Target, phage morphogenesis protein from Desulfovibrio (possibly a single domain of it): MSGATLTLKYEDAELQRMASRLERALRRADYKPLLRDIGGSLRESTTLRFQQSKAPDGSTWPKSQRVLLFGGQTLILTGRLRDSIADAAPLVDATSVEVGTNVEYADAHQFGAVIPPHVIEPRNKKALMVPGVGPRRRVNHPGGEIQARPFLGLSVQDEAEISDLTERWLKKLVNI

Starting minibinder, 65 residues: QIIDKGGYTISSINGNLILKIKFKYPSKVFIEKILKYIKKKFGASDDDLKKIKKKLQSILKKIFQ

Predicted structure:
């Protein structure tokens, strides 16, 4: 309560009416359009990180690696991971938005991984073709490390864009 | 796994890697943007802005509980 004001009564009342109007607008607002715009922006910036080979913090990803998966498959194709992000609509509810992927190797790409030593067997009952060695029925994979190549996160640019989207949405909400 | 970065989370659960942004009450950035607008548009004093800030925090807490 601002009982210390010695100025005109309606100046305080006008500010109070504005605050009440803002309160009503916020209580009645549908936040989903804002969240959808934020999700779309983040999907776009995340997709761009695959093109730039950059993490959300601005650091450059390590050079590409090939790592044999269980069953002999190569763990690589950032194109598949990129496309899974680019092609999926962000999931929006009343108070949140999600951007993500269910591609099997996404965790290893994002956080890195340690792969323990293991045995690889042929998928089709023939031999594995081991470069420089020739066909083998079984291969001992010595294990290794997958270096992190983060793509999910908020960059400084993402935070600025979210702030700008929020400001534009707020101006629209309060008719300004 | 769930990683909390103070305005979003990154989780890896059941084969899904997800970044989630949730408007949690009160968001400092969100409230500061509103207060900046009010100050610019209406010339509100710092005391008035403090009162409005508390009211906005209460509203947003209820909405984003």
């Amino acid at each position: 309560m601002s009982g210390a004001t010695l100025t005109l009564k309606y100046e305080d009342a006008e500010l109070q009416r504005m605050a009440s109007r803002l309160e009503r607008a916020l209580r009645r607002a549908d936040y989903k359009p804002l969240l959808r715009d934020i999700g779309g922006s983040l999907r776009e910036s995340t997709t761009l990180r695959f093109q730039q080979s950059k993490a959300p913090d601005g650091s450059t990803w390590p050079k590409s690696q090939r790592v044999l998966l269980f069953g002999g498959q190569t763990l690589i194709l950032t194109g598949r991971l990129r496309d899974s992000i680019a092609d999926a609509a962000p999931l929006v509810d009343a108070t949140s938005v999600e951007v993500g992927t269910n591609v099997e190797y996404a965790d290893a790409h994002q956080f890195g991984a340690v792969i323990p030593p293991h045995v690889i067997e042929p998928r089709n009952k023939k031999a594995l073709m081991v470069p420089g060695v020739g066909p083998r029925r079984r291969v001992n994979h010595p294990g290794g490390e997958i270096q992190a190549r983060p793509f999910l996160g908020l960059s400084v640019q993402d935070e600025a864009e979210i702030s700008d989207l929020t400001e534009r949405w707020l101006k629209k909400l309060v008719n300004i | 796994q769930i990683i909390d970065k103070g305005g979003y989370t990154i989780s890896s659960i059941n084969g899904n890697l997800i970044l989630k942004i949730k408007f949690k009450y009160p968001s400092k950035v969100f409230i500061e943007k509103i207060l900046k607008y009010i100050k610019k548009k209406f010339g509100a004093s710092d005391d008035d802005l403090k009162k409005i800030k508390k009211k906005l925090q209460s509203i947003l807490k209820k909405i984003f509980q």

The site combined a strand edge with a largely hydrophobic helical surface. The binder's third strand paired with target residues T95 to T101, while its two helices lay against target side chains including L15, M18, L22, W169 and L170. All structures and binding effects were computed from modelled interfaces, and none was measured. Each round altered the working design, the best obtained up to that point.

In round 1, L17Y was predicted to have essentially no effect on binding. On the binder's third strand, leucine had nestled among target A106, Q110, F111, F151 and L152. Tyrosine instead met target L91, G100 and T101 in a shifted pose, suggesting that the ring did not fit the original pocket. Binder L19 lost its backbone pairing, but binder N16 and I18 formed new hydrogen bonds, perhaps in compensation. The starting sequence remained the working design.

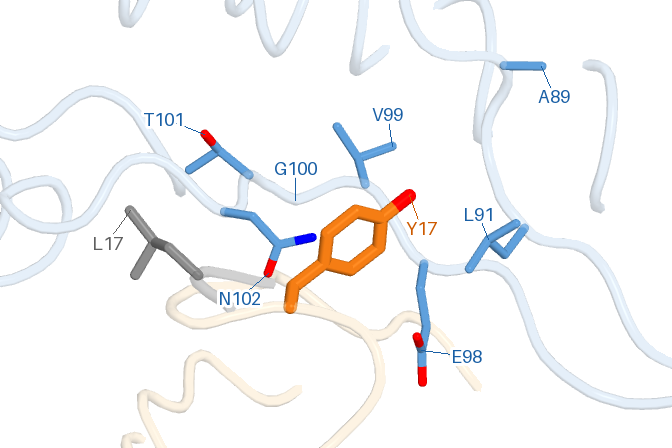
L17Y near target L91, G100 and T101, with the old binder overlaid on the new pose, the old side chain gray, the new one orange and target residues blue. Here and below, any dashes link polar atoms that lie close in one sampled model; the discussion ignores those that don't recur across predictions.

Round 2 introduced Y8F/I38F/I52E, and the computed verdict was destabilizing. Binder Y8, on the second strand, had rested on target G153 and L154. In the helices, binder I38 had grazed target L22 and binder I52 had touched target L15. The variant could not be placed reliably, so its contacts were unknown. A charge beside leucine or a crowding ring could have been costly, but neither was tested alone. The set was discarded.

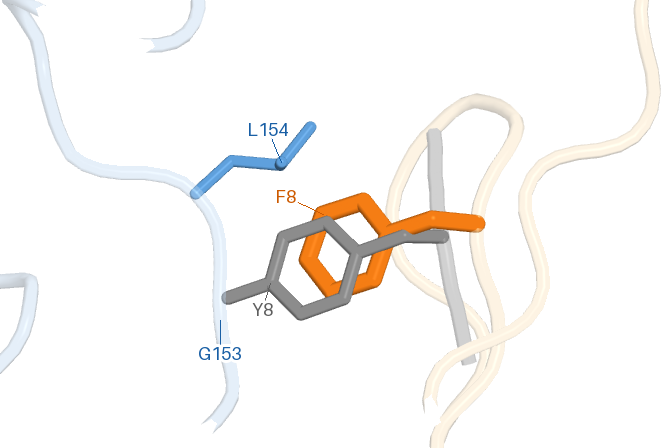
The Y8F position with target G153 and L154.

The complex bearing V29N/K62E, in round 3, was likely no different in strength from that of the working design. In the binder's second helix, glutamate converted a like-charge approach to target R27 into a salt bridge, although such exposed pairs often yield little because water competes for them. Binder position 29, in the first helix, had no lasting contact before or after. Neither replacement was kept.

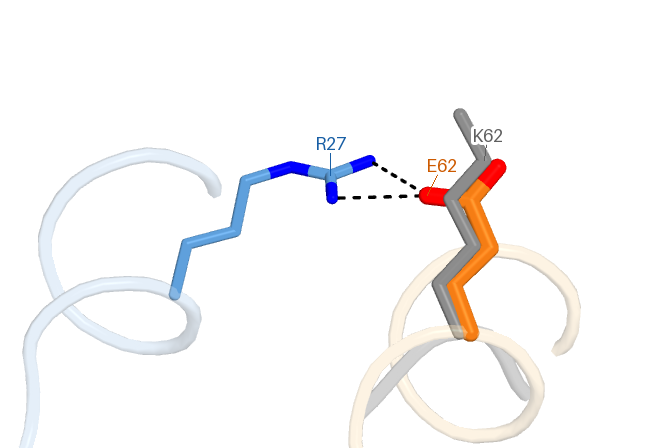
K62E beside target R27.

With I21F/I52F/I63E in round 4, the modelled complex stayed about as stable as before. Binder F21 preserved the strand pairing with target V97 and reached beyond target L154 to L35, I38 and I162. Binder F52 added target M18 and A19 to its L15 contact. Binder E63 gave up target L26 and formed a salt bridge with R27, but also approached the like-charged E23. Salt bridges from binder K20 and K55 disappeared. Gains and losses may have cancelled, and the set was dropped.

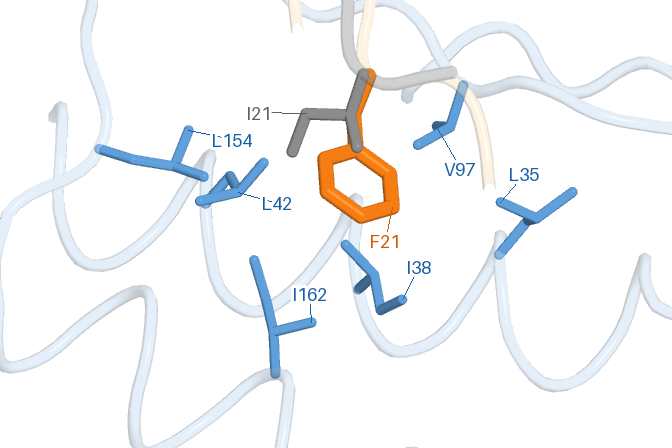
I21F among target L35, I38, L42, V97, L154 and I162.

Relative to the working design, I21L/K22E in round 5 made the predicted interaction neither stronger nor weaker. Binder L21 retained the backbone bond to target V97 but lost the L154 contact. Binder position 22, in the adjoining loop, only brushed target T95 and S96 with either charge. The strand pairing apparently tolerated both replacements, which were not adopted.

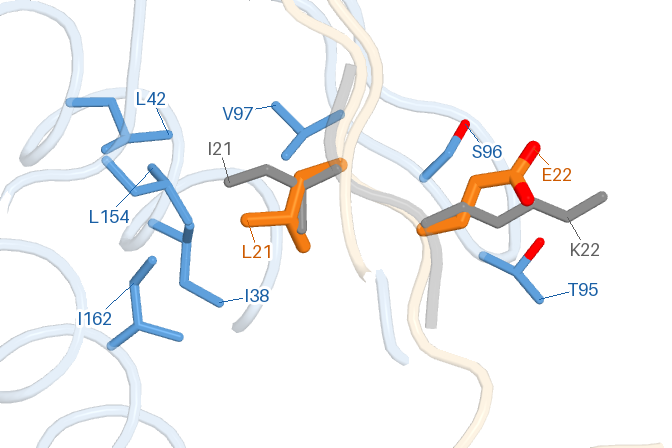
I21L/K22E near target T95, S96, V97 and L154.

In round 6, K33R/F42L had no appreciable effect on predicted binding. Both lay in the binder's first helix. Arginine kept the salt bridge to target E167 but lost lysine's hydrogen bond to S163. Leucine touched target E14 and L15 as well as M18, which phenylalanine had already reached. These conservative exchanges were not retained.

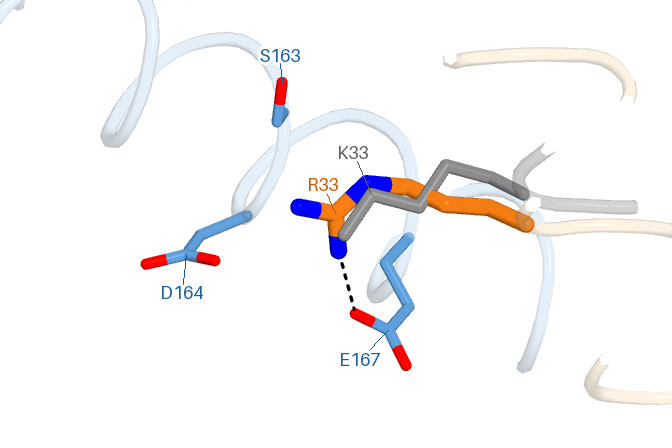
K33R with target S163, D164 and E167.

For N16R/K41M/L60N, in round 7, the modelled result was neutral. The longer R16, on the binder's third strand, settled against target N102. In the binder helices, M41 made only glancing contact with target T7 and I176, and N60 lost leucine's faint contact with target Y31. All three positions appeared peripheral, and the working design was unchanged.

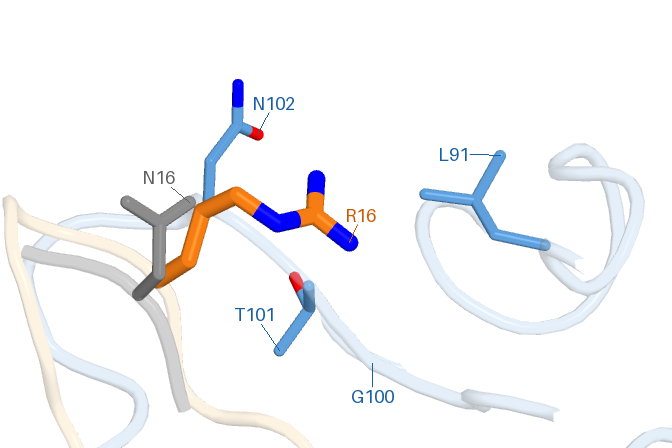
N16R near target T101 and N102.

In round 8, the complex with I3F/K20R/K51T was expected to be about as tight as that of the working design. Arginine's broad charged group let binder R20 bridge both target D93 and E98 and hydrogen-bond to S96, whereas lysine had formed a salt bridge only with E98. On the binder's first strand, however, F3 lost isoleucine's contact with target F111, possibly offsetting this. Binder position 51 stayed off the interface. The set was not carried forward.

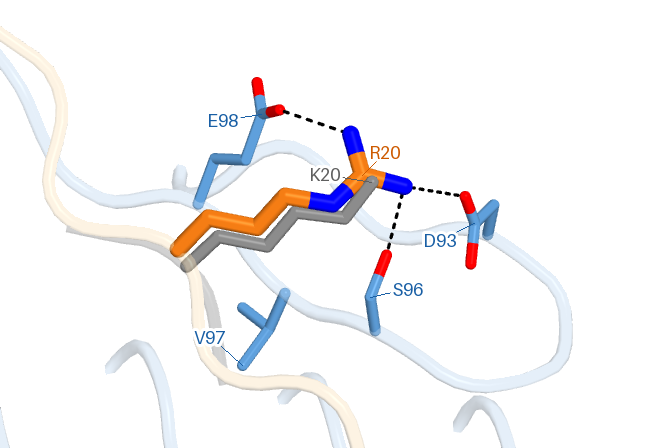
K20R with target D93, S96 and E98.

Owing to F30L/K33H in round 9, the modelled complex strengthened. In the binder's first helix, L30 kept phenylalanine's contacts with target T166 and W169 and added L170. Binder H33 replaced the salt bridge to target E167 with close contact, and hydrogen-bonded to both the side chain and backbone of target S163. Binder Y25 and Q1 also gained contacts with target L154 and F111, respectively, although binder D48 and L56 lost theirs. The more compact pair may have seated the helix better, but their contributions were not separated. This variant became the working design.

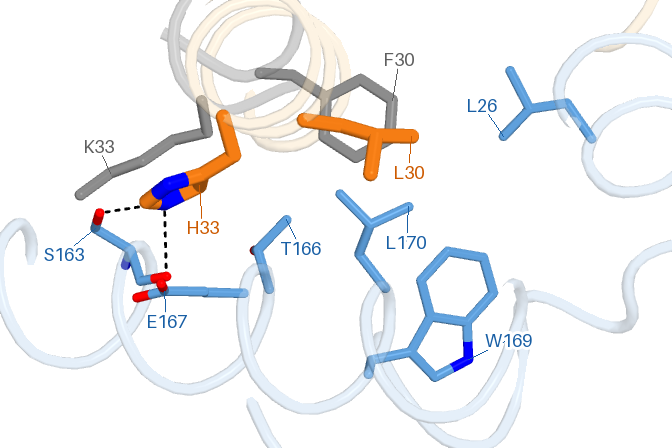
F30L/K33H against target S163, T166, E167, W169 and L170.

Compared with this working design, Q1E/K41G in round 10 made the predicted interaction much weaker. At the binder's N terminus, glutamate lost glutamine's contact with target F111. Binder position 41 touched the target in neither form, but glycine tends to destabilize helices and may have loosened the first one. Consistent with that, binder Y25 in the same helix lost target L154 and I162. The cost could not be assigned to either replacement, and both were rejected.

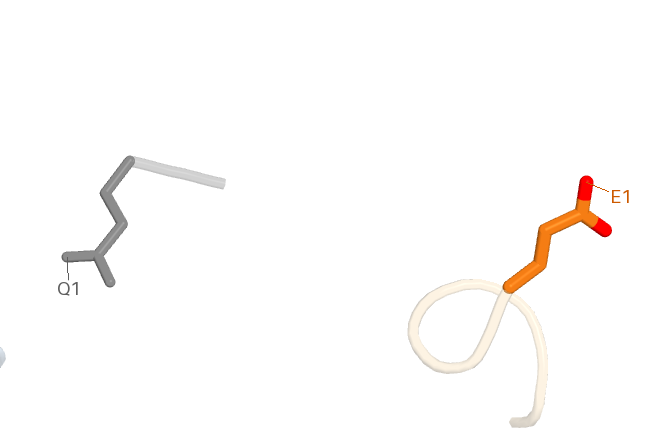
Q1E with the old binder overlaid on the new pose and no target residue near enough to be drawn.

In round 11, F23W was predicted to improve binding. At the start of the binder's first helix, tryptophan kept phenylalanine's contacts with target Y31 and T95 and its backbone bond to T95. Elsewhere, binder I34 gained target L22, and binder I63 gained target L26. The larger ring may have filled its space more fully or adjusted the helices, although its unchanged partners did not establish a mechanism. As the only replacement, it accounted for the gain and entered the working design.

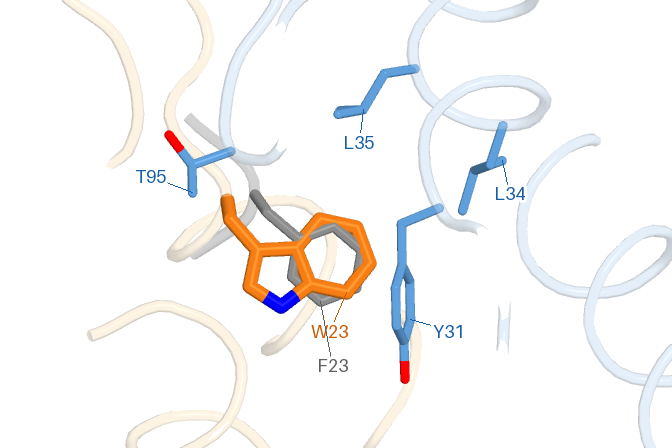
F23W beside target Y31, L34, L35 and T95.

Round 12 tested V29N/S58K, which was computed to be strongly destabilizing. Binder V29 by now lay against target S163 and T166, and asparagine lost both contacts. Binder Y25 also let go of target L154 and I162, and binder L30 of target W169, suggesting a poorer seating of the first helix. Binder position 58, in the second helix, stayed away from the target. V29N had been part of a neutral pair in round 3, so the loss could have reflected the altered background, S58K or their combination. The pair was discarded.

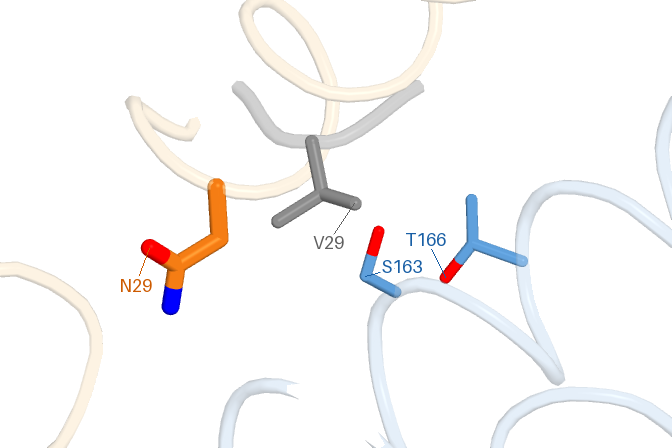
V29N near target S163 and T166.

The complex bearing P26L/V29N/K55F, in round 13, was likely tighter than that of the working design. Binder P26 had touched target I38, whereas leucine reached target L34 and L35, a suitably hydrophobic pair. In the second helix, binder F55 exchanged a salt bridge with target E23 for contact with A19 and E23. Binder N29 retained T166 of valine's two target partners, showing that asparagine was not always prohibitive. The binder's K20 salt bridge to target E98 was lost. Added nonpolar burial plausibly explained the gain, though no replacement was isolated. All three joined the working design.

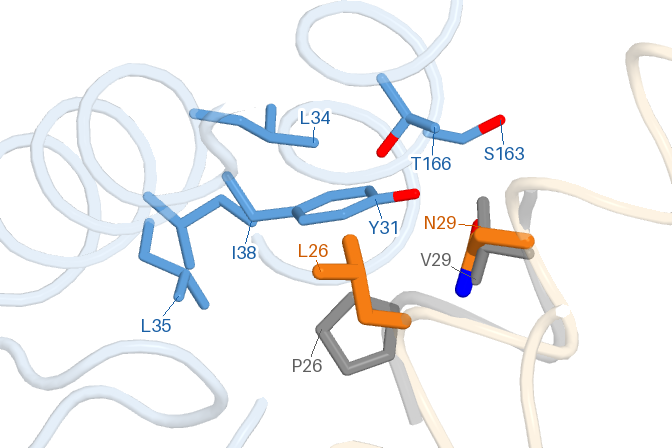
P26L/V29N with target L34, L35, I38, S163 and T166.

With I18T/K61R/K62E in round 14, the complex was expected to hold much as before. On the binder's third strand, threonine contacted target G100 in place of E98, while binder position 61 remained off the interface. Binder E62 again turned repulsion from target R27 into a salt bridge, and again there was no net benefit. The set was not kept.

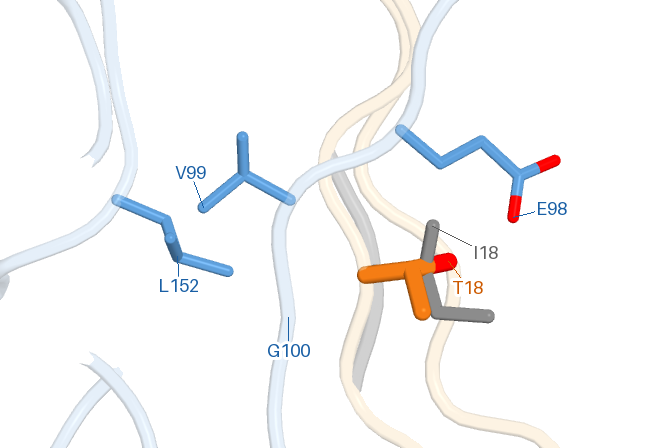
I18T near target E98, V99, G100 and L152.

Relative to the working design, Y8F/L26I in round 15 left the predicted interaction about equally strong. Binder F8 touched target L154 as tyrosine had, suggesting that the hydroxyl was dispensable and that the loss in round 2 more likely involved the other replacements. Binder I26 kept target L35 but lost L34, with no evident penalty. Neither was adopted.

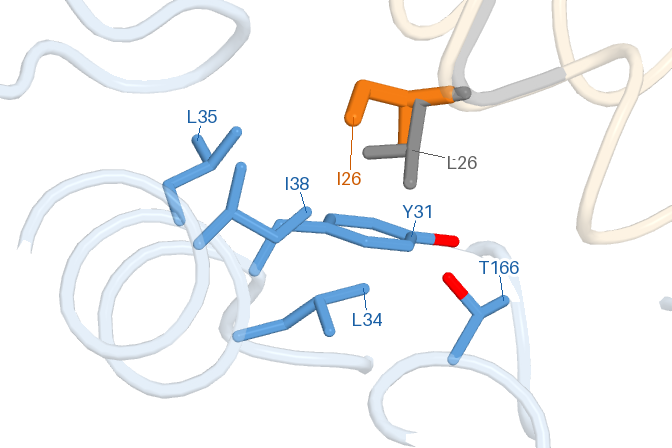
L26I near target L34 and L35.

In round 16, Q1R/A44K made no clear difference to predicted binding. Binder R1 lay against target F111, which glutamine now only skimmed. In the loop between the binder helices, alanine had made no lasting contact, whereas K44 formed a salt bridge with target D12 and touched L15. Binder K41 also paired with target E14, but binder I10, I52 and F55 each lost a contact. The working design stood.

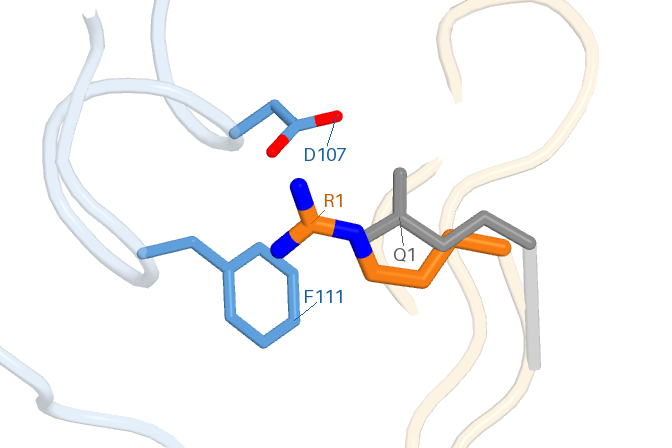
Q1R beside target D107 and F111.

Round 17 examined A44K alone, and the computed verdict was neutral. The salt bridge to target D12 formed again and binder I38 gained target M18, while binder I52 lost target L15 and binder F55 lost target E23. The new charge pair seemed to come at the expense of neighboring helix contacts, and the replacement was not retained.

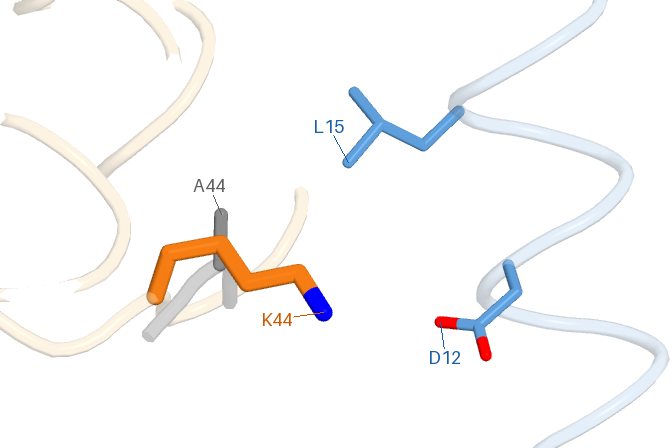
A44K with target D12 and L15.

The best design overall was that of round 13, carrying F23W/P26L/V29N/F30L/K33H/K55F. It was predicted to bind far better than the starting binder, with a confidently modelled interface.

Final sequence: QIIDKGGYTISSINGNLILKIKWKYLSKNLIEHILKYIKKKFGASDDDLKKIKKFLQSILKKIFQ

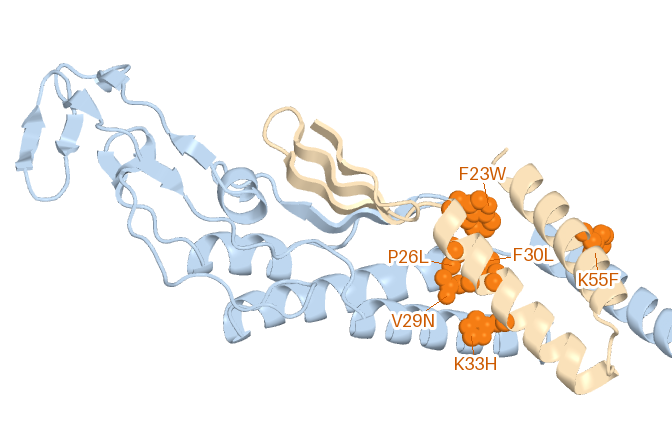
The whole final complex, with the target pale blue, the binder pale orange and side chains differing from the start as orange spheres.

Taken together, the predictions favored a paired strand flanked by well-fitted hydrophobic helices. Binder L17, L19 and I21 supplied backbone bonds to target T101, V99 and V97, with L17 occupying the pocket around target F111, F151 and L152. Every improvement involved the binder's first helix. The preferred arrangement had tryptophan at binder position 23 against target Y31, leucine or isoleucine at 26 by target L35, and leucine at 30 by target W169, together with histidine at 33 bonding to target S163. Binder Y25 against target L154 and I162 also appeared important, since both large losses included its detachment. In the second helix, the favored design placed nonpolar side chains at binder positions 52 and 55, facing target L15 and A19.

The predictions gave little reason to add salt bridges to target D12, R27 or D93, as no variant that did so improved. They counselled caution over glycine within the first helix, acidic residues at binder positions 1 and 52, phenylalanine at 38 and lysine at 58, although each was tested only alongside other replacements.